The target was a chemoreceptor zinc-binding domain-containing protein from Pseudomonadota, possibly a single domain of it: MNLLDWFKYLAQGKGTAAQPSPPPPELGAVKDDAIVQGLDFSAAIEAHRKWKARLIDFIEGRSQEKLDPAVICQDDKCALGRWIYGEGKTFCGHLPKFHQLKAEHAEFHIHAAEVVQLVQKGHLDEARQSVLEGPFAQYSMKTQTSLAKLYMEMKS

The starting design was an 88-residue minibinder: EEAALLRALREIIEEIARAFRRASSPEEFVRLARRIRHKYLEDFDGGFSPSDRGLIRYAIYMSALAQLRKRATPEEAHAVAQRVMLPQ

Predicted structure:
């Protein structure tokens, strides 16, 4: 497993399932052709797209995950968030699109946390509306779009 | 630290509720609530970590939403609460 595969595994959030982390990449097999300024943008977009299905499963009772809004609202714990507050700030902090991404990503985490809180309060229709058409859906799309736009600017 | 964070969270809930009682329009509430956001999120000299800022942002949003839901539909309340959180 090269370094990019390791990063993609972590970005997919598999550690939240209480599974052991995969072993470190083997020596001598490192490639970084999918990483731009320290972030695999495709993996980050996919990781955030997967939140929709995760929240739908939670809303509909198909998930046994214990989700905590106070944890979810923290935008610095996922792989994208760690990049935004670390290397991303260093490499891209001068770009307006970076700050737009940072703001939209913070709102994404707030609305994800709100969906969980709505489910915990039994407000299932409002939770569904947020994920499908409302605040979560809006900021999920904005975050993914801004990731793609920042990637395109950095590649040009 | 945790004590400063818990104090900030309590103050935010109280200040947002007070702003809601004083405001005569959604626009005035947004203006007052944005001043509260600035107080807790724009002062880097008093510095909260990124994790603590997430909790503070959540507290501002959810307390605003809770107050707005007293007089507005869920859709209207979410829209106004989002305006509080936007930079502009």
């Amino acid at each position: 497993m090269n370094l990019l595969d390791w990063f993609k595994y972590l970005a997919q959030g598999k550690g939240t399932a209480a599974q052991p982390s995969p072993p470190p990449p083997e020596l001598g097999a490192v490639k970084d052709d999918a990483i731009v300024q320290g972030l695999d943008f495709s993996a980050a977009i996919e990781a955030h797209r997967k939140w929709k299905a995760r929240l739908i499963d939670f809303i509909e009772g198909r998930s046994q995950e214990k989700l905590d809004p106070a944890v979810i609202c923290q935008d610095d714990k996922c792989a994208l968030g760690r990049w935004i507050y670390g290397e991303g700030k260093t490499f891209c902090g001068h770009l307006p699109k970076f700050h737009q991404l940072k703001a939209e990503h913070a709102e994404f985490h707030i609305h994800a946390a709100e969906v969980v809180q709505l489910v915990q309060k039994g407000h299932l229709d409002e939770a569904r509306q947020s994920v499908l058409e409302g605040p979560f859906a809006q900021y999920s799309m904005k975050t993914q779009t801004s990731l793609a736009k920042l990637y395109m600017e950095m590649k040009s | 630290e945790e004590a400063a964070l818990l104090r900030a969270l309590r103050e935010i809930i109280e200040e947002i509720a007070r702003a809601f009682r004083r405001a005569s329009s959604p626009e005035e509430f947004v203006r007052l609530a944005r001043r509260i956001r600035h107080k807790y999120l724009e002062d880097f000299d008093g510095g909260f970590s990124p994790s603590d800022r997430g909790l503070i942002r959540y507290a501002i949003y959810m307390s605003a939403l809770a107050q707005l839901r007293k007089r507005a539909t869920p859709e209207e309340a979410h829209a106004v609460a989002q305006r509080v959180m936007l930079p502009q």

The site was largely helical. The binder's third helix ran from a polar target loop, Gln74 to Lys77, across a mostly nonpolar patch formed by Pro69, Ala70, Cys73, Ile110 and Ala113. Its fourth helix lay near target His111, Pro135 and the acidic Glu114 and Glu126. The structures and effects described here are model predictions, untested by experiment. Each variant carried mutations in the binder and was compared with the parent, the best design up to that point.

The first variant was Met62→Tyr/His78→Val/Met85→Asn. Met62 had rested on target Glu114, His78 had hydrogen-bonded to Glu114 and Glu126 and touched Pro135, and Met85 had only grazed Glu107 and Ile110. The prediction was a large loss, and the model could not place the variant reliably. Valine cannot make histidine's hydrogen bonds, and tyrosine may have crowded Glu114, but the effects could not be separated.

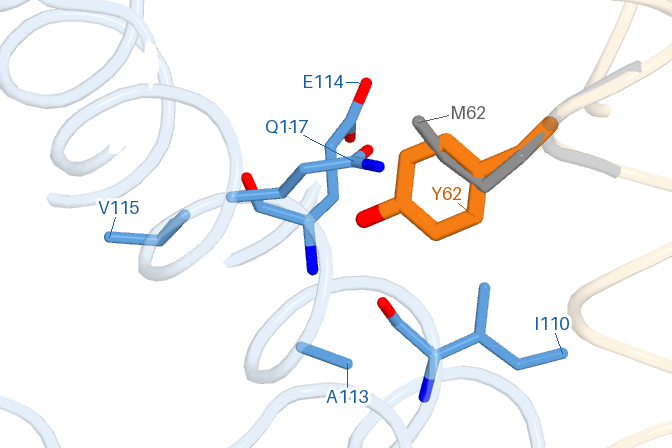
Met62→Tyr near target Ile110, Glu114 and Gln117, with the old side chain in gray, the new one in orange and target residues in blue. Throughout, dashed lines are the polar contacts of just the one model drawn; some don't hold up in repeat predictions, and the text doesn't count them.

Ser51→Asn/Gly54→Ala/Tyr58→Val changed the third helix. Ser51 had hydrogen-bonded to target Asp76 and Lys77, and Gly54 had brushed Cys73. Tyr58 had lain against Pro69, Cys73 and Ala113, with a hydrogen bond to Gln117. This variant came out far behind in the prediction, with no dependable pose. A short, branched valine probably could not cover the patch as the ring had, and even an added methyl group at 54 may have been a tight fit.

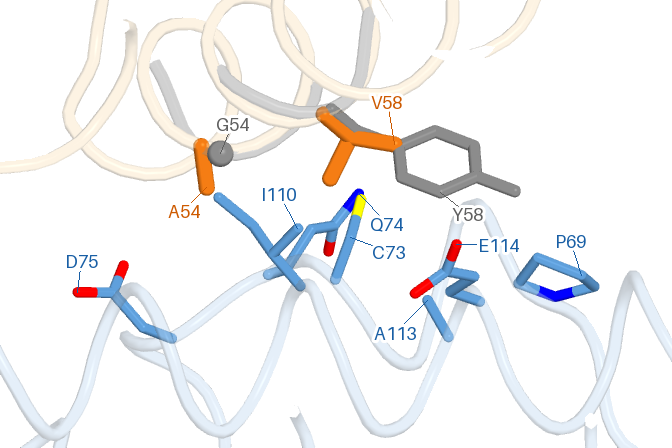
Tyr58→Val and Gly54→Ala near target Pro69, Cys73, Ile110 and Ala113.

In Arg57→Leu/Tyr58→Ser/Tyr61→Gln, Tyr58 changed along with two neighbors. Arg57 had formed a salt bridge with target Glu107 and leaned on Ala106 and Ile110. Tyr61 had covered Ile110 and His111 and hydrogen-bonded to Glu114. By the model, the result was much less likely to bind, and its position was uncertain. Removing both rings and a positive charge plausibly stripped away much of the central interface.

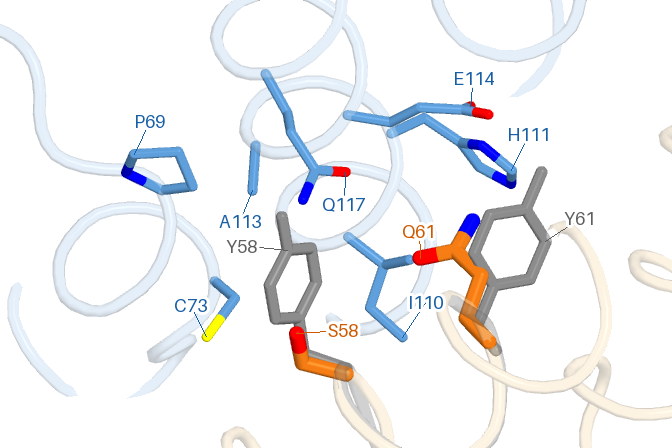
Tyr58→Ser and Tyr61→Gln near target Cys73, Ile110, His111 and Glu114.

Next came Arg18→Glu/Phe20→Tyr/His78→Arg. Arg18 and Phe20, in the first helix, had no lasting contact with the target, while His78 sat between target Glu114 and Glu126. The variant brought a large predicted gain and became the parent. Arg78 touched target Pro135 but lacked the histidine's hydrogen bonds, and binder Ser51 added a backbone hydrogen bond to target Gln74. Glu18 and Tyr20 stayed off the interface. A positive charge may have suited the acidic surroundings, but the contacts did not explain so large a change, and the first-helix mutations could have acted through the binder's fold.

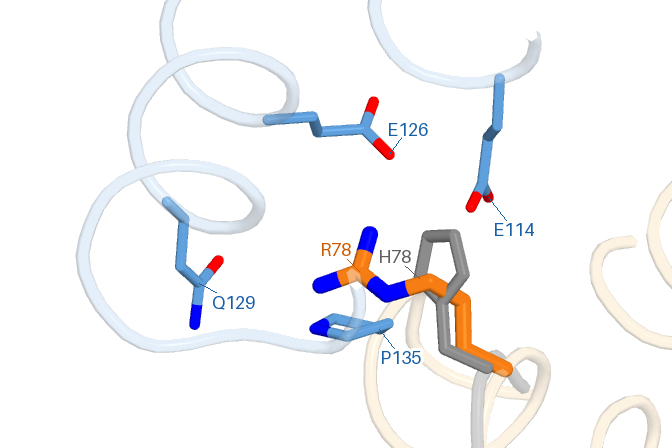
His78→Arg near target Glu114, Glu126, Gln129 and Pro135.

Leu55→Lys/Arg69→Glu/Glu75→Arg altered the charge at each position. Leu55 had nestled against target Ala70, Cys73 and Gln74, Arg69 had paired with Glu126, and Glu75 had skimmed Gln129. Together the mutations were predicted to be harmless but no improvement, so the parent stayed. Lys55 lay along target Leu10 and Gln74 and hydrogen-bonded to the Leu10 backbone, while the binder's first helix reached target Ala11 and Gln12. The salt bridge from position 69 vanished, as did binder Arg78's contact with target Pro135. Gains may have offset losses, with lysine's long hydrocarbon stem standing in for leucine.

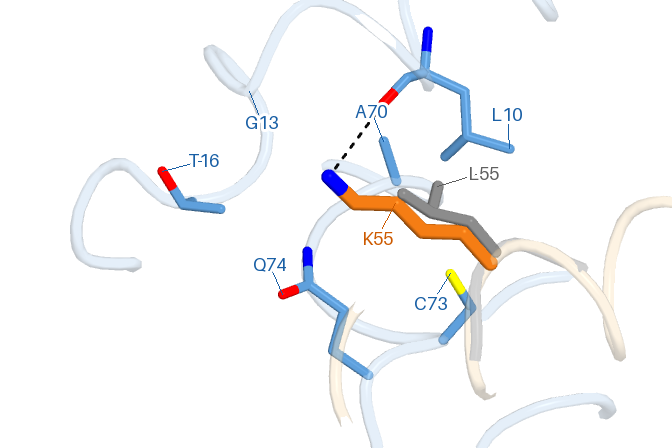
Leu55→Lys near target Leu10, Ala70, Cys73 and Gln74.

Leu55→Trp/Tyr61→Arg/Leu65→His replaced the same leucine, the tyrosine over target Ile110 and His111, and Leu65, which only just reached Glu114. This combination was predicted to be very harmful, and no trustworthy complex emerged. Tryptophan may have been too bulky beside target Ala70 and Cys73, and arginine may have been a poor substitute for the ring at 61.

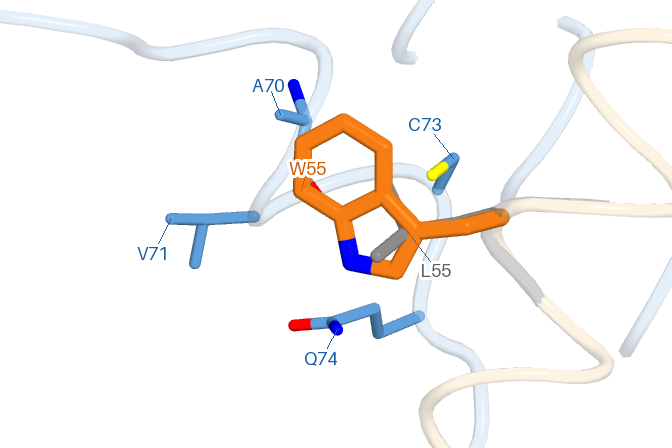
Leu55→Trp near target Ala70, Val71, Cys73 and Gln74.

With Leu55→Ala/Glu75→Asp/Arg78→Tyr, the leucine on target Ala70 and Cys73 shrank, as did the glutamate near Gln129, and the arginine on Pro135 became aromatic. The model put this variant far behind and gave it no reliable placement. Alanine may have left a gap at 55, while tyrosine removed a positive charge from an acidic neighborhood.

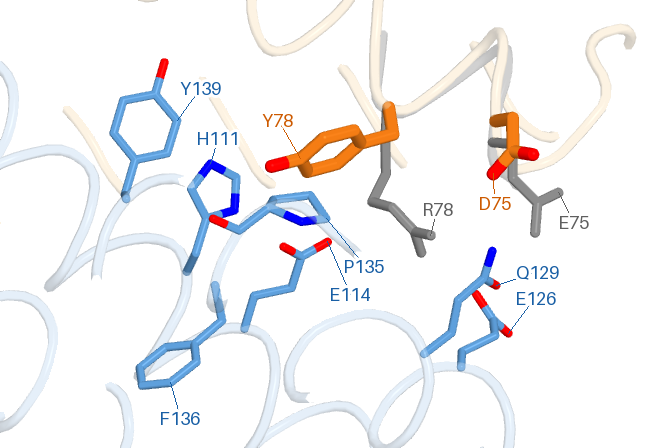
Arg78→Tyr and Glu75→Asp near target Glu114, Glu126, Gln129 and Pro135.

Pro50→Ile/Gly54→Val/Leu65→Arg followed. Pro50 had sat against target Asp76 and Tyr85, whereas Gly54 made only glancing contact with Cys73 and Gln74, and Leu65 with Glu114. A large predicted loss resulted, with no credible pose. Proline may have helped to start the third helix, and valine may not have fitted where glycine let that helix approach the target. Any attraction between Arg65 and target Glu114 was not enough to compensate.

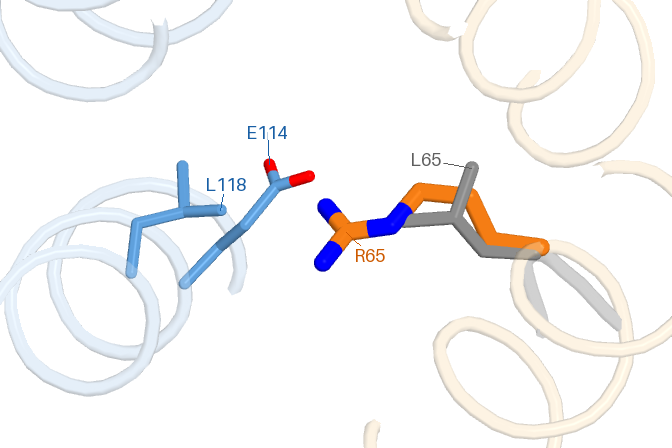
Leu65→Arg near target Glu114 and Leu118.

Ser51→Arg/Arg57→Tyr/Arg78→Gln changed a set of polar contacts. In this parent, Ser51 hydrogen-bonded to target Gln74, Asp76 and Lys77, Arg57 paired with Asp75 and touched Ile110, and Arg78 lay on Pro135. Binding became far less likely by the model, which did not settle on an arrangement. Arginine was probably too long for serine's place against the loop, and the other mutations took positive charge away from acidic parts of the target.

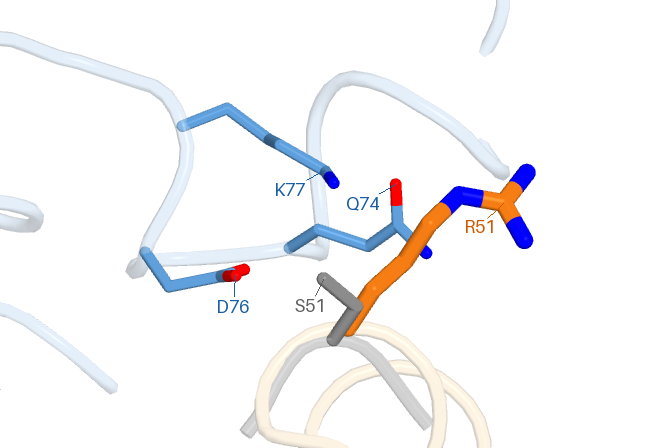
Ser51→Arg near target Gln74, Asp76 and Lys77.

Another variant was Tyr58→His/Gln82→Asn/Met85→Tyr. Tyr58 now spanned target Pro69, Cys73, Ile110, Ala113 and Glu114, hydrogen-bonding to Gln117 and the Ala113 backbone. Gln82 touched His111 and Pro135, and Met85 remained at the fringe. The variant fell far behind in the prediction, without a well-defined complex. Histidine's smaller, more polar ring may have suited the nonpolar patch poorly, and asparagine may have fallen short of glutamine's partners.

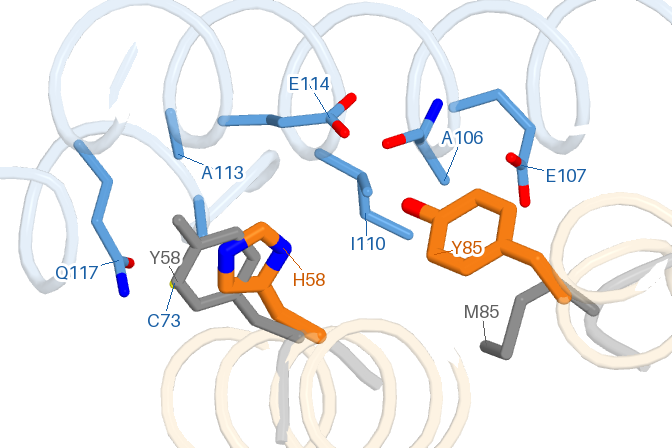
Tyr58→His and Met85→Tyr near target Cys73, Glu107, Ile110 and Ala113.

Pro50→Trp/Tyr58→Val/Gln82→Thr replaced the proline on target Asp76 and Tyr85, the central tyrosine, and the glutamine on His111 and Pro135. These mutations were predicted to be severely harmful, and the binder's position was left unresolved. Valine at 58 had now appeared with different companions and the same result, which suggested, without proving, that this position needed a larger side chain.

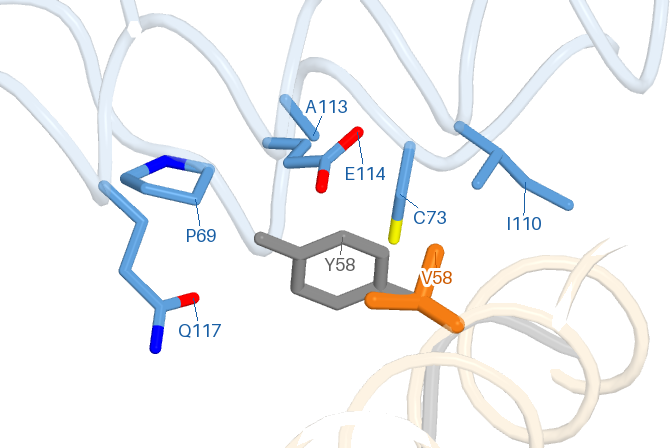
Tyr58→Val near target Pro69, Cys73, Ile110 and Ala113.

Leu65→Met was a single mutation at the edge of the interface, where leucine had grazed target Glu114. It was predicted to be helpful, and the variant became the parent. Methionine touched Glu114 just as lightly, but binder Arg78 now formed a salt bridge with that glutamate. The gain belonged to this mutation, though its mechanism was perhaps indirect: an unbranched, flexible side chain may have let the neighboring charges meet.

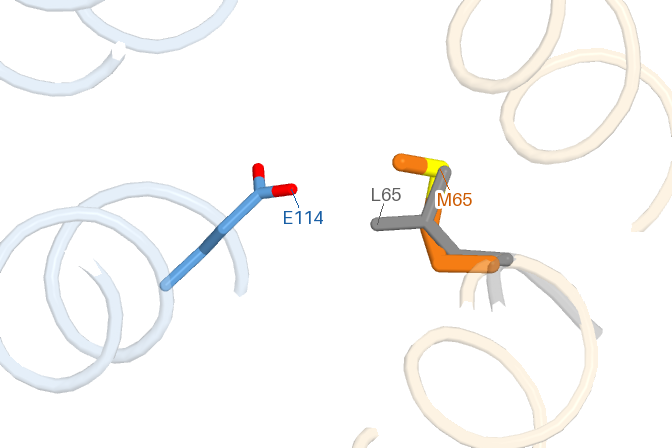
Leu65→Met beside target Glu114.

Tyr58→Phe removed only the hydroxyl group, which had hydrogen-bonded to target Gln117 and the Ala113 backbone. The prediction came out about level, and the parent was kept. Phe58 still lay on target Pro69, Cys73 and Ala113, although the hydrogen bonds and the Ile110 contact were gone, and binder Gln82 no longer touched target Pro135. The ring, rather than its hydroxyl, appeared to be what mattered.

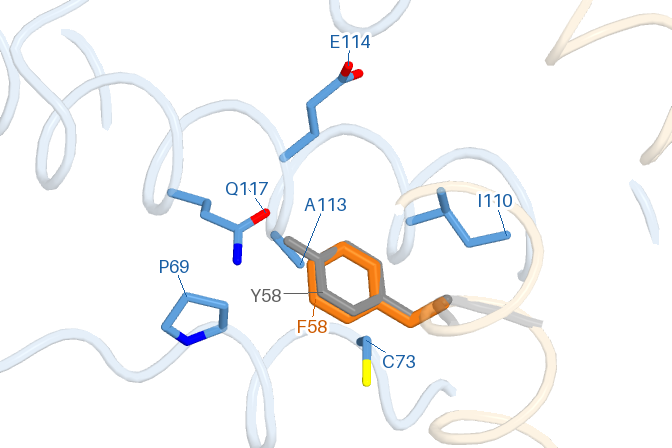
Tyr58→Phe near target Pro69, Cys73, Ala113 and Gln117.

Met62→Gln put a polar side chain of similar length where methionine had rested on target Glu114. It produced neither a predicted gain nor a loss, and was not carried forward. Gln62 touched target Leu3 instead. Binder Leu6, Leu9 and Arg10 met target Lys8, Phe7 and Leu4, respectively, while binder Tyr58 left target Pro69. Position 62 evidently tolerated some polarity, and additional contacts did not by themselves make a better design.

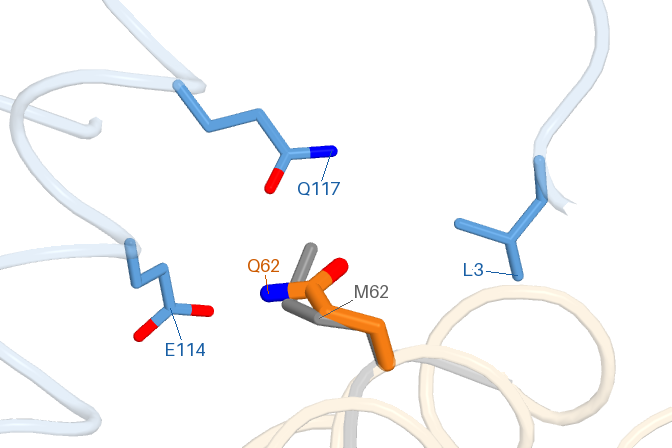
Met62→Gln near target Leu3, Glu114 and Gln117.

Asp52→Gln/Tyr58→Phe/Gln82→Met combined the phenylalanine with changes to Asp52, which had no persistent target contact, and Gln82, which lay on target His111 and Pro135. This variant came out ahead in the prediction and became the parent. Phe58 retained the nonpolar patch and also reached target Trp6, Met82 kept glutamine's partners, and Gln52 remained off the interface. In the first helix, binder Leu6 met target Lys8 and Ala11, and binder Leu9 met target Phe7. Since Phe58 alone had been neutral, the gain probably involved the other mutations. Methionine may have packed better against the histidine and proline rings, or losing a negative charge may have helped near the acidic loop.

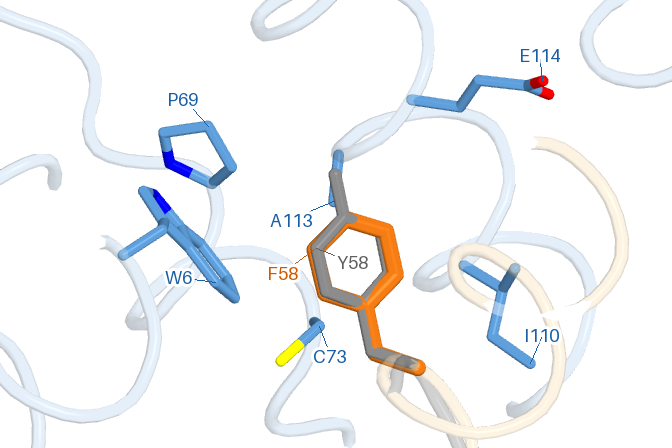
Tyr58→Phe near target Trp6, Pro69, Cys73, Ile110 and Ala113.

In Leu9→Ala/Arg10→Asn/Met65→Glu, the old Leu9 had rested on target Phe7, Arg10 on Leu4, and Met65 lightly on Glu114. The model found the variant far less likely to bind, so the parent stood. The binder shifted: Ala9 and Asn10 made no steady target contact, binder Leu6 and Ile13 lost contacts too, and Glu65 lay close to target Glu114. Reduced packing and repulsion between the glutamates were both plausible causes, and new contacts from binder Arg57, Arg78 and Met82 did not make up the difference.

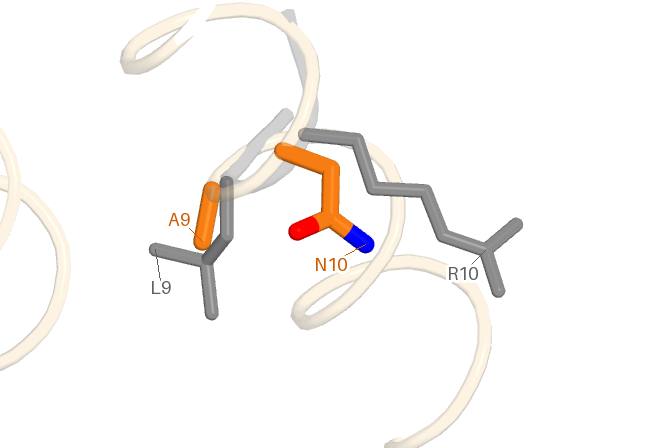
Leu9→Ala and Arg10→Asn, with no target residue near enough to be drawn.

The best design overall carried Arg18→Glu/Phe20→Tyr/Asp52→Gln/Tyr58→Phe/Leu65→Met/His78→Arg/Gln82→Met. It came out far ahead of the start in the prediction, with a confidently modelled interface.

Its sequence was: EEAALLRALREIIEEIAEAYRRASSPEEFVRLARRIRHKYLEDFDGGFSPSQRGLIRFAIYMSAMAQLRKRATPEEARAVAMRVMLPQ

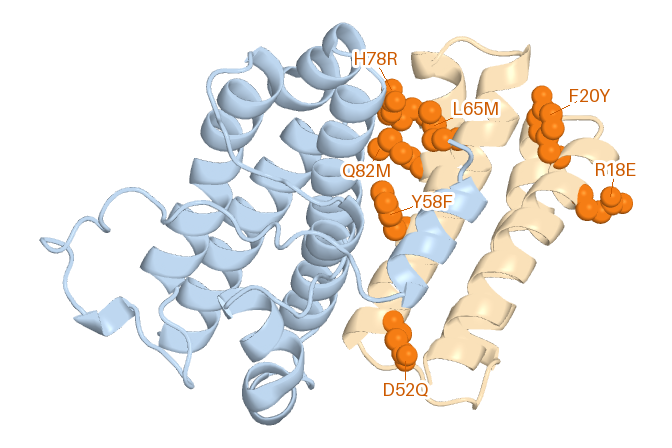
The final complex, with the target in pale blue, the binder in pale orange and side chains that differ from the start as orange spheres.

For this target, the predictions favored a third helix centered on Phe or Tyr at binder position 58, covering target Pro69, Cys73, Ile110 and Ala113, with Tyr61 over His111 and Glu114. Toward the target's loop, they favored keeping Pro50, a small hydrogen-bonding Ser51, Gly54 and a positive Arg57. Position 55 suited leucine and, in one combination, lysine, while 62 accepted methionine or glutamine. Around target Glu114, Glu126 and Pro135, the preferred binder residues were Met65, Met82 and Arg78, which in the best design bridged both glutamates. Binder Leu6, Leu9, Arg10 and Ile13 extended the packing onto the target's N-terminal helix.

The predictions argued against small or polar replacements for the central rings, bulk beside the target's loop, shortened side chains on the first helix's contact face, and negative charge next to target Glu114. These cautions came from mutations made in groups, so they were less certain than the single-mutation results at positions 58, 62 and 65.